The target is a bacterial acyl carrier protein, which carries growing chains during fatty acid synthesis.

Target sequence: MITESNRRVVKYMDEIFNKVKKIVADQLSVNEADVQIDSTFIDDLGADSLDIVELIMAFEEEFEIEIPDDAAEKIKTVKDAVDYIEKQK

The starting design is a helical minibinder of 94 residues: SSEEAEEIRKIKRRLRELIEELKELIEEEEREEEEDDEESAELIAQMKEAYESGQEVLEAAERNPDDLEEIERDLLKAIRAILRIKQKRRKRKQ

Here is the predicted structure of the unmutated complex.
């Protein structure tokens, strides 16, 4: 039997990705199914530079974190965002 | 080269779009500014300096793509800064 504690740890890690995916899909007007962990915001999902600024701000608000400019410049893929958010929590 | 010239034109188009966005944000901030708001006045001054610098870069005859991309990054940083301040203000008013 899988314990509830183990399920919650796995779901917490998945929850970051799922929240990021929903934010990205909403902000960029793409289907959630098209948002994959290795998706680039600009090349794969069609974001422009202003979209990236708005995405970063949405991540900061949802996860209650601050993303400094130098860190924001390095966030180019969904994975980059998830990794940064996990590191900050 | 014609490839470099095309790259420069592409970057300059993006810069013009960012500069126009910054101009709109400056004008919006000036309309929303309360008379004694020193934080807003300081932010407006910083944004106007970035706007003027971006305009000078666009008018310069000899720029390479790396220099233009650096100015683009600086403009994006300025835009992020103003959007964060406006967001914090909206939350305080609520």
């Amino acid at each position: 039997m899988i314990t509830e504690s183990n399920r919650r740890v796995v779901k917490y890690m998945d929850e970051i990705f799922n929240k990021v995916k929903k934010i990205v899909a909403d902000q960029l007007s793409v289907n959630e199914a098209d948002v994959q962990i290795d998706s680039t915001f600009i090349d794969d999902l069609g974001a422009d530079s202003l979209d990236i600024v708005e995405l970063i701000m949405a991540f900061e608000e949802e996860f209650e974190i601050e993303i400094p400019d130098d860190a924001a410049e390095k966030i180019k893929t969904v994975k980059d965002a998830v990794d940064y958010i996990e590191k900050q929590k | 080269s014609s490839e470099e010239a095309e790259e420069i034109r592409k970057i300059k188009r993006r810069l013009r779009e960012l500069i126009e966005e910054l101009k709109e944000l400056i004008e919006e901030e000036e309309r929303e500014e309360e008379e004694d708001d020193e934080e807003s006045a300081e932010l407006i001054a910083q944004m106007k300096e970035a706007y003027e610098s971006g305009q000078e870069v666009l008018e310069a005859a000899e720029r390479n793509p790396d220099d233009l991309e650096e100015i683009e990054r600086d403009l994006l940083k300025a835009i992020r800064a103003i959007l964060r301040i406006k967001q914090k203000r909206r939350k305080r008013k609520q």

Binder helix 3 lies along a hydrophobic strip formed by target L50, V53 and M57, with its basic side chains reaching the acidic E60, E61, D69 and E73. From helix 1, binder L18 and E21 touch target L50. Every structure and outcome here is computed, not measured. Each mutant is built on and compared with the template, the best design so far.

## Mutant 1

Problem: Binder L76 touches target S49, while K77 contacts target D69 and pairs with E73. With L76→F and K77→E, does the binder hold on any differently?

Solution: Yes, its predicted hold weakens, and no reliable pose emerges. Glutamate may be repelled by the target's acids, though the two mutations cannot be separated here.

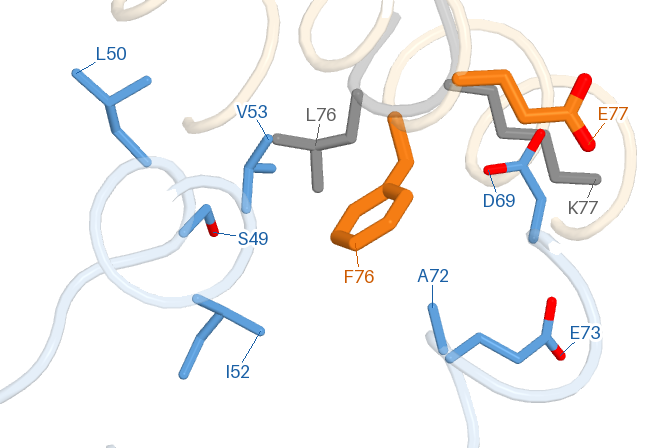
L76→F and K77→E near target S49, D69 and E73, with old side chains gray, new ones orange and target residues blue. In every panel, a dashed line is a polar contact in that particular model; only those that persist from model to model count as bonds in the text.

## Mutant 2

Problem: Binder L76 touches target S49; R84 pairs with target E60 and hydrogen-bonds to I67's backbone. Are L76→N and R84→P likely to hurt?

Solution: Yes, predicted binding falls sharply, leaving the pose uncertain. Proline may disrupt helix 3, and asparagine is a poor hydrophobic substitute.

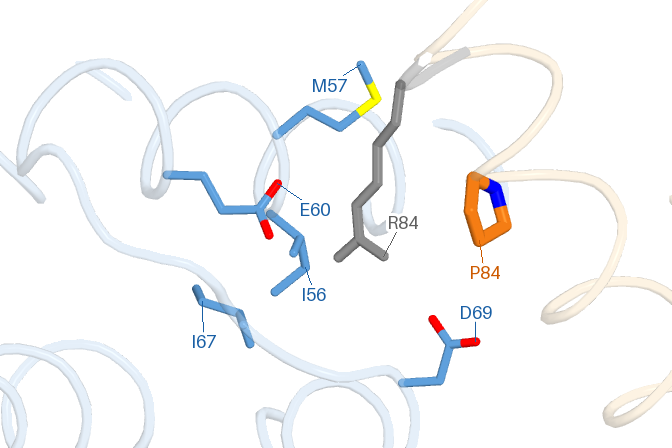
R84→P, laid onto the template's pose, near target E60 and I67.

## Mutant 3

Problem: Binder L83, in helix 3, rests against target M57. Could L83→I weaken the interaction?

Solution: Yes, it is predicted to. Isoleucine's branch near the backbone may fit badly, but there is no dependable pose to check.

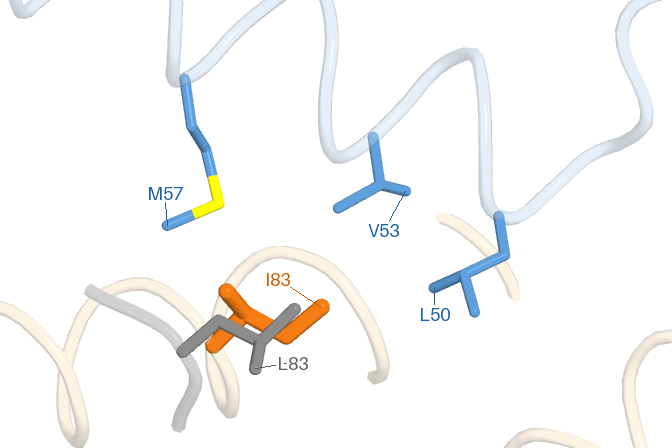
L83→I near target V53 and M57.

## Mutant 4

Problem: Binder E21 touches target L50; R80 lies against target V53 and pairs with D69. Do E21→R and R80→M change the hold?

Solution: Not really, as modelled. R21 still touches target L50, and M80 meets target V53 and I56. Hydrophobic contact may offset the lost salt bridge.

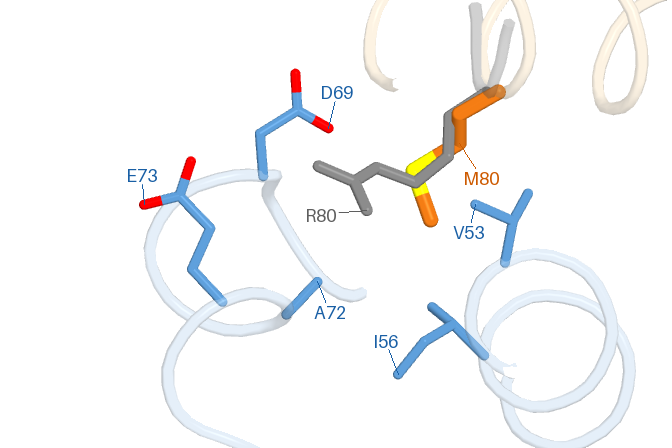
R80→M near target V53, I56 and D69.

## Mutant 5

Problem: Binder L76 touches target S49, and R80 contacts target V53 and D69. Would L76→F with R80→L hurt?

Solution: No, predicted binding stays similar. F76 meets target I52, V53, A72 and E73, and L80 covers target V53, I56 and M57. Binder R73 and K77 gain salt bridges to target E73 and D70. Phenylalanine can fit here, which casts suspicion on K77→E in mutant 1.

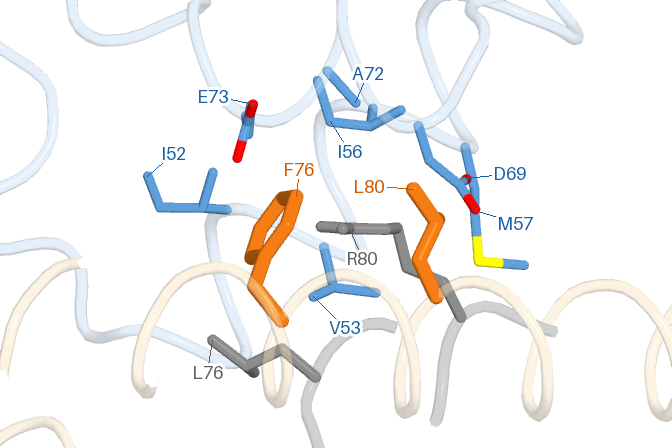
R80→L and L76→F near target I52, V53, I56 and M57.

## Mutant 6

Problem: Binder K77 and R80 form salt bridges with target E73 and D69, respectively. Could K77→I and R80→P weaken the interaction?

Solution: Yes, weaker binding is expected, with no trustworthy pose. Both positive charges disappear, and proline probably distorts the helix.

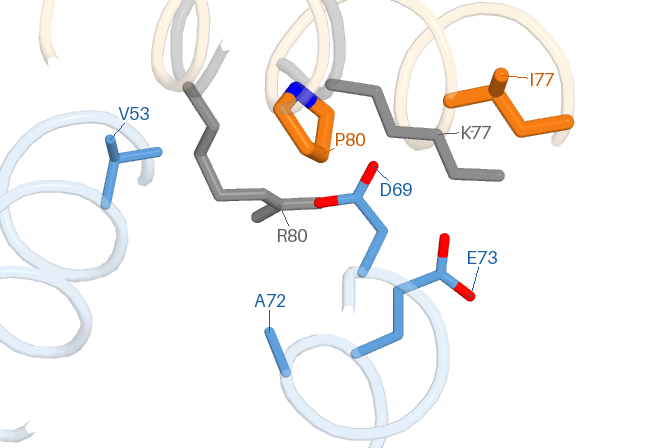
R80→P and K77→I, laid onto the template's pose, near target V53, D69 and E73.

## Mutant 7

Problem: Binder L83 leans on target M57. Does L83→S alter the hold?

Solution: Yes, the predicted hold improves, and this becomes the template. S83 still touches target M57, but the binder shifts. Its E7 and K10 reach target D48, while its E21 loses target L50 and its K77 loses the bridge to target E73. The smaller side chain may let the helices settle differently.

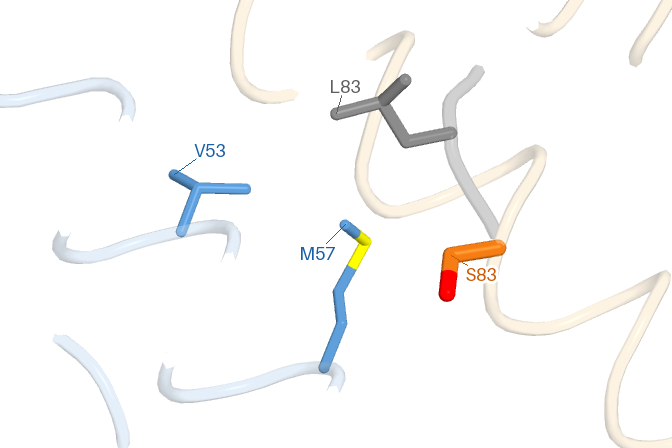
L83→S near target V53 and M57.

## Mutant 8

Problem: Binder I11, in helix 1, touches target L50; the terminal Q94 has no stable contact. Are I11→S and Q94→R likely to hurt?

Solution: No, the prediction hardly moves. S11 only grazes target L50, and R94 stays free. Binder K10 loses target L50 and binder E72 loses target S49, so these contacts seem individually expendable.

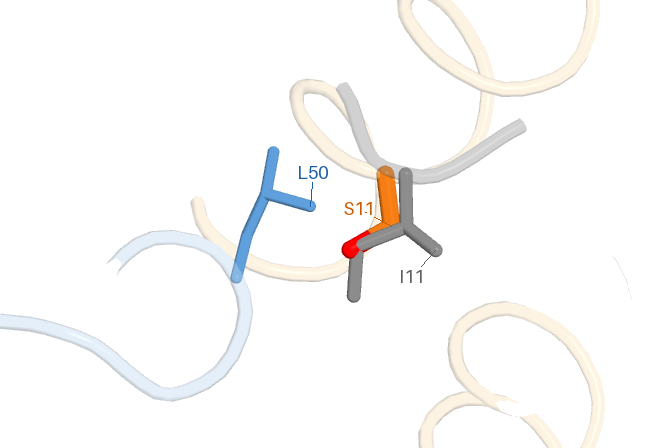
I11→S near target L50.

## Mutant 9

Problem: Binder E7 sits against the like-charged target D48 and hydrogen-bonds to L50's backbone. Could E7→F weaken the interaction?

Solution: Unlikely; it is predicted to stay similar. F7 lies against target D48 and L50, and relief from repulsion may balance the lost hydrogen bond.

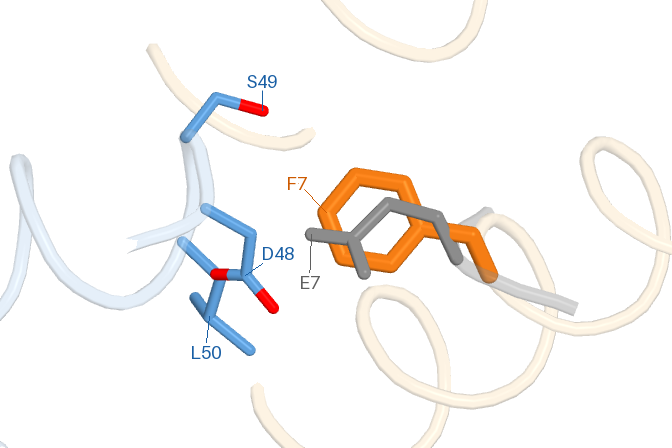
E7→F near target D48, S49 and L50.

## Mutant 10

Problem: Binder E3, early in helix 1, makes no lasting target contact. Does E3→A change the hold?

Solution: Not in the prediction. A3 also stays clear, which probably explains it, though contacts with target S49 rearrange.

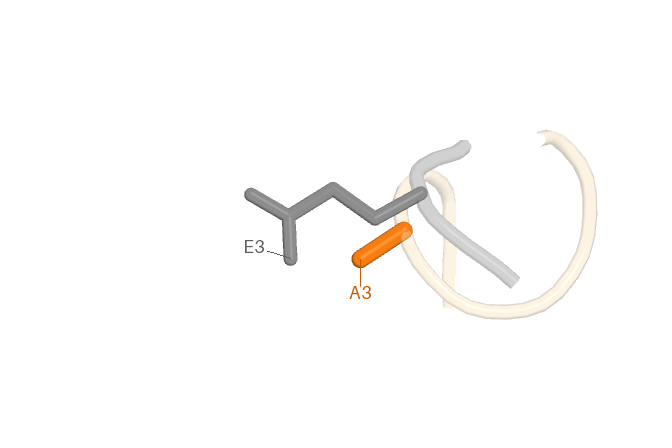
E3→A, with no target residue close enough to draw.

## Mutant 11

Problem: Binder K10 pairs with target D48 and touches L50; K77 now only brushes target D69. Would K10→R and K77→A hurt?

Solution: No, modelled binding is about the same. R10 keeps both contacts and adds a bridge to target D51, while A77 touches nothing steadily. Binder R80 loses target E60 and I67, so gains and losses may cancel.

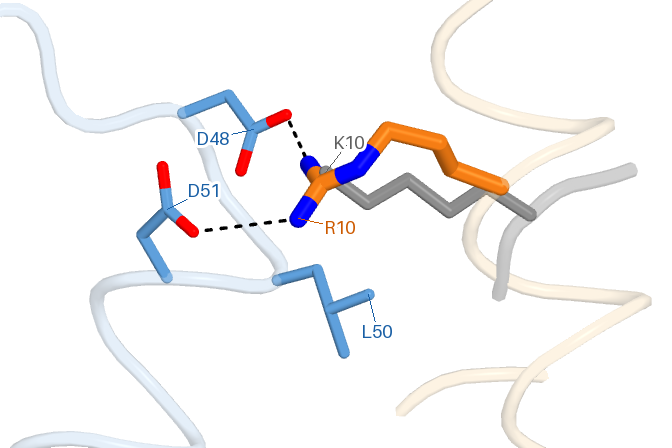
K10→R near target D48, L50 and D51.

## Mutant 12

Problem: Binder R80 and R84 both engage target E60, D69 and I67's backbone, and R80 also touches target V53. Could R80→G and R84→K weaken the interaction?

Solution: Yes, the prediction worsens. G80 scarcely reaches target M57, and K84 keeps only target E60. Glycine offers no side chain and may loosen the helix, while lysine has fewer hydrogen-bond donors than arginine.

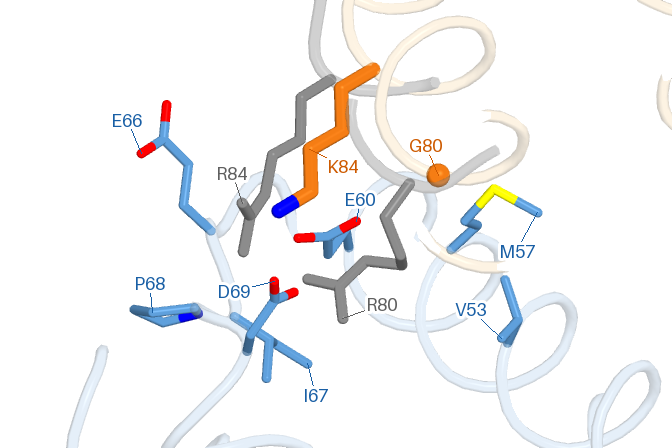
R80→G and R84→K near target V53, E60, I67 and D69.

## Mutant 13

Problem: Binder E7 lies against target D48, and K91, late in helix 3, grazes target E64. Do E7→L and K91→R change the hold?

Solution: Yes, the predicted hold is far stronger, and both enter the template. L7 touches target D48 without repulsion. R91 rests on target E64 and hydrogen-bonds to E60's backbone. Since E7→F removed the same charge to little effect, arginine may matter, but neither mutation is tested alone.

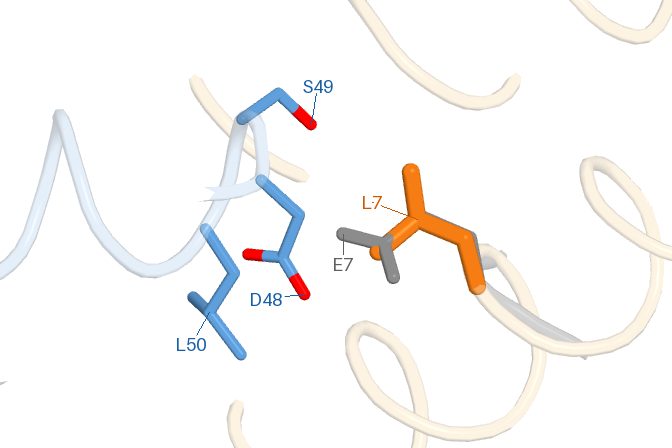
E7→L near target D48, S49 and L50.

## Mutant 14

Problem: Binder L76 now covers target S49, L50 and V53; R84 contacts target D69 and I67's backbone. Are L76→A and R84→K likely to hurt?

Solution: Yes, a large loss is predicted. A76 just skims target V53, and K84 keeps target D69 but loses the backbone bond. Both the thinner packing and the missing bond could contribute.

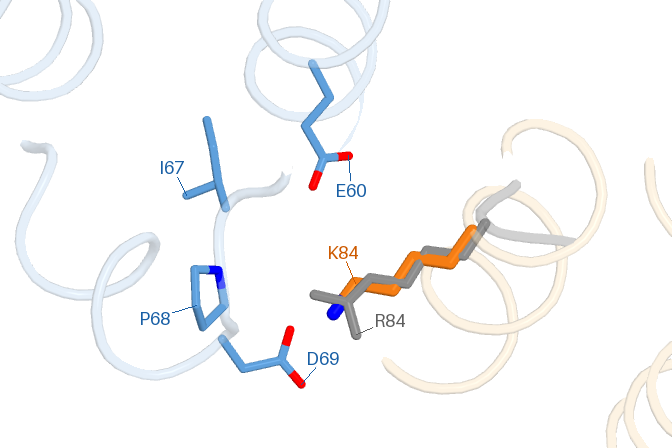
R84→K near target E60, I67 and D69.

## Mutant 15

Problem: Binder L7 touches target D48, and Q87 hydrogen-bonds to target M57's backbone. Could L7→N and Q87→N weaken the interaction?

Solution: Unlikely; predicted binding is similar. N7 grazes target D48 and S49, N87 grazes target E60 and E61, and binder R84 gains a bridge to target E60. Neither old contact appears essential.

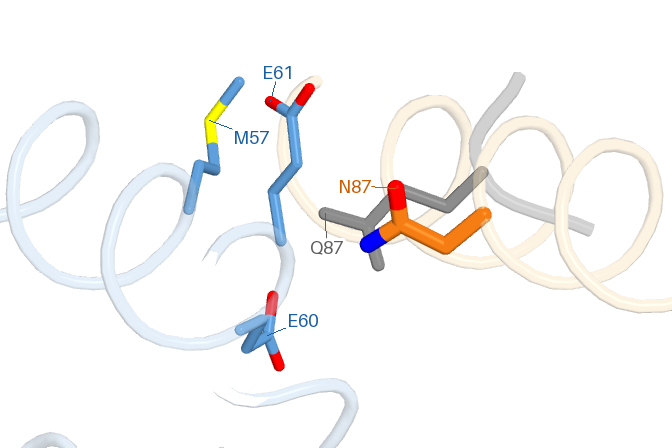
Q87→N near target M57, E60 and E61.

## Mutant 16

Problem: Binder K10 contacts target D48 and L50; R80 contacts target V53, E60, I67 and D69. Do K10→H and R80→N alter the hold?

Solution: Yes, the predicted hold is much weaker. H10 keeps target L50 but loses the salt bridge, and N80 only brushes target V53, M57 and D69. Binder R91 also leaves target E64. Losing charges without gaining firm packing may be the cost.

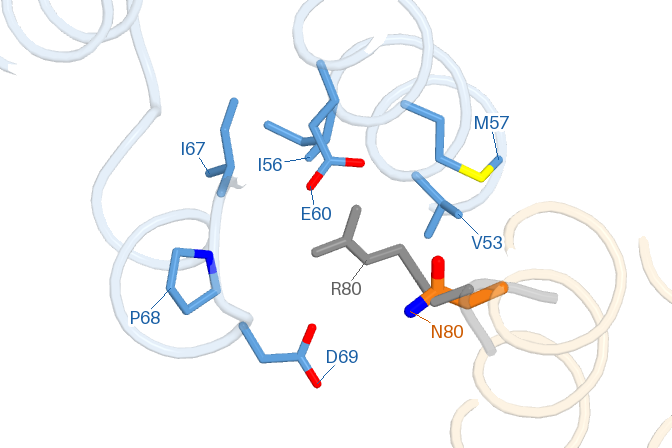
R80→N near target V53, M57, E60 and D69.

## Mutant 17

Problem: Binder E27 in helix 1 and E70 in helix 3 have no stable target contacts. Would E27→P and E70→K hurt?

Solution: No, the prediction is much the same, though binder I79 loses target M57. Neither new residue engages the target, which may be why even proline is tolerated.

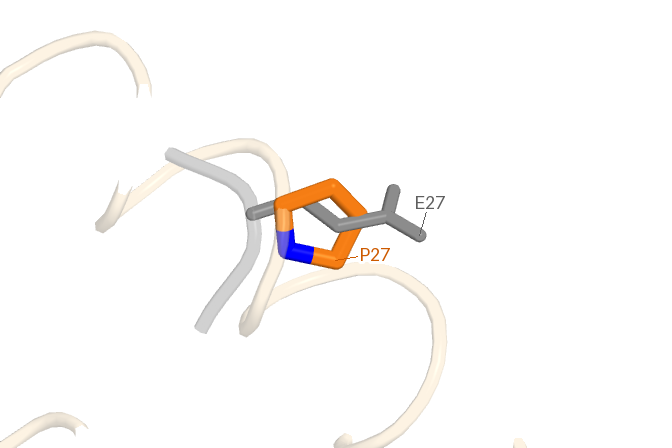
E27→P, with no target residue close enough to draw.

## Mutant 18

Problem: Binder R80 contacts target V53, E60, I67 and D69, while Q87 bonds to target M57's backbone. Could R80→T and Q87→I weaken the interaction?

Solution: Unlikely; they are predicted to strengthen it, and both join the template. T80 rests on target M57 and I87 on target E61. Binder R84 trades target D69 for E60 and also meets M57. Closer packing around that methionine may outweigh the lost bridges, though neither mutation earns the credit alone.

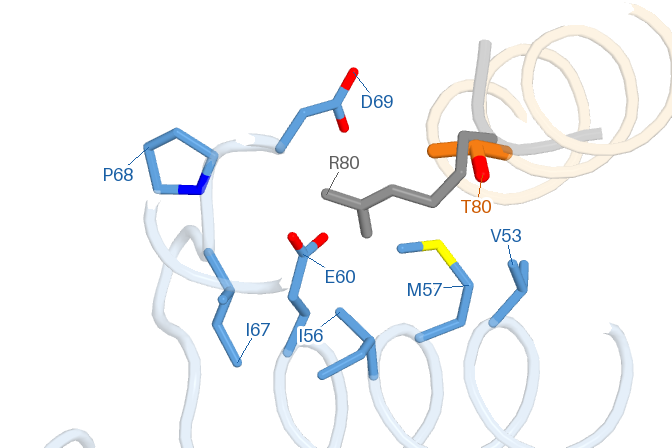
R80→T near target V53, M57 and E60.

## Mutant 19

Problem: Binder L76 covers target S49, L50 and V53, and I87 touches target E61. Do L76→W and I87→L change the hold?

Solution: Yes, predicted binding drops steeply, and no convincing pose remains. Tryptophan may be too bulky, although the change at 87 could contribute.

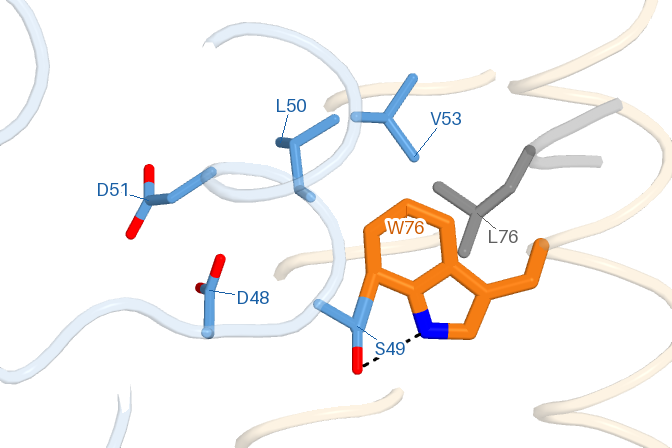
L76→W near target S49, L50 and V53.

## What the target favors

The best design is mutant 18, carrying E7→L, R80→T, L83→S, Q87→I and K91→R. Its interface is confidently modelled, and its predicted binding is far better than the starting design's.

Final sequence: SSEEAELIRKIKRRLRELIEELKELIEEEEREEEEDDEESAELIAQMKEAYESGQEVLEAAERNPDDLEEIERDLLKAITAISRIKIKRRRRKQ

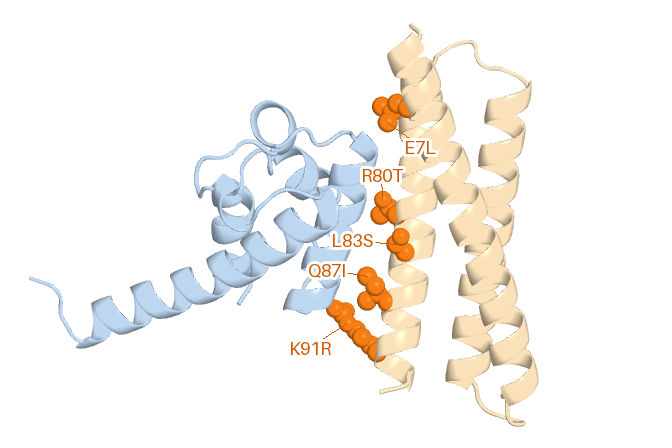
The final complex, with the target pale blue, the binder pale orange and the mutated side chains as orange spheres.

The predictions favor snug packing on the target's hydrophobic strip. Binder position 76 suits leucine, covering target S49, L50 and V53. Threonine at 80 and serine at 83 sit against target M57, and isoleucine at 87 meets target E61. Position 80 also tolerates arginine, or methionine and leucine in the starting pose.

Around that strip, they favor positive side chains facing the target's acids. Binder K10 pairs with target D48, R14 with E54, R84 with E60 and R90 with E61. Binder R84 and R91 also bond to the target's backbone, and position 7 accepts several uncharged residues.

The predictions discourage isoleucine at 83 and proline in the contacting stretch of helix 3. On the evidence of paired mutations only, they also caution against alanine, asparagine or tryptophan at 76, glutamate at 77, glycine or asparagine at 80, and lysine at 84.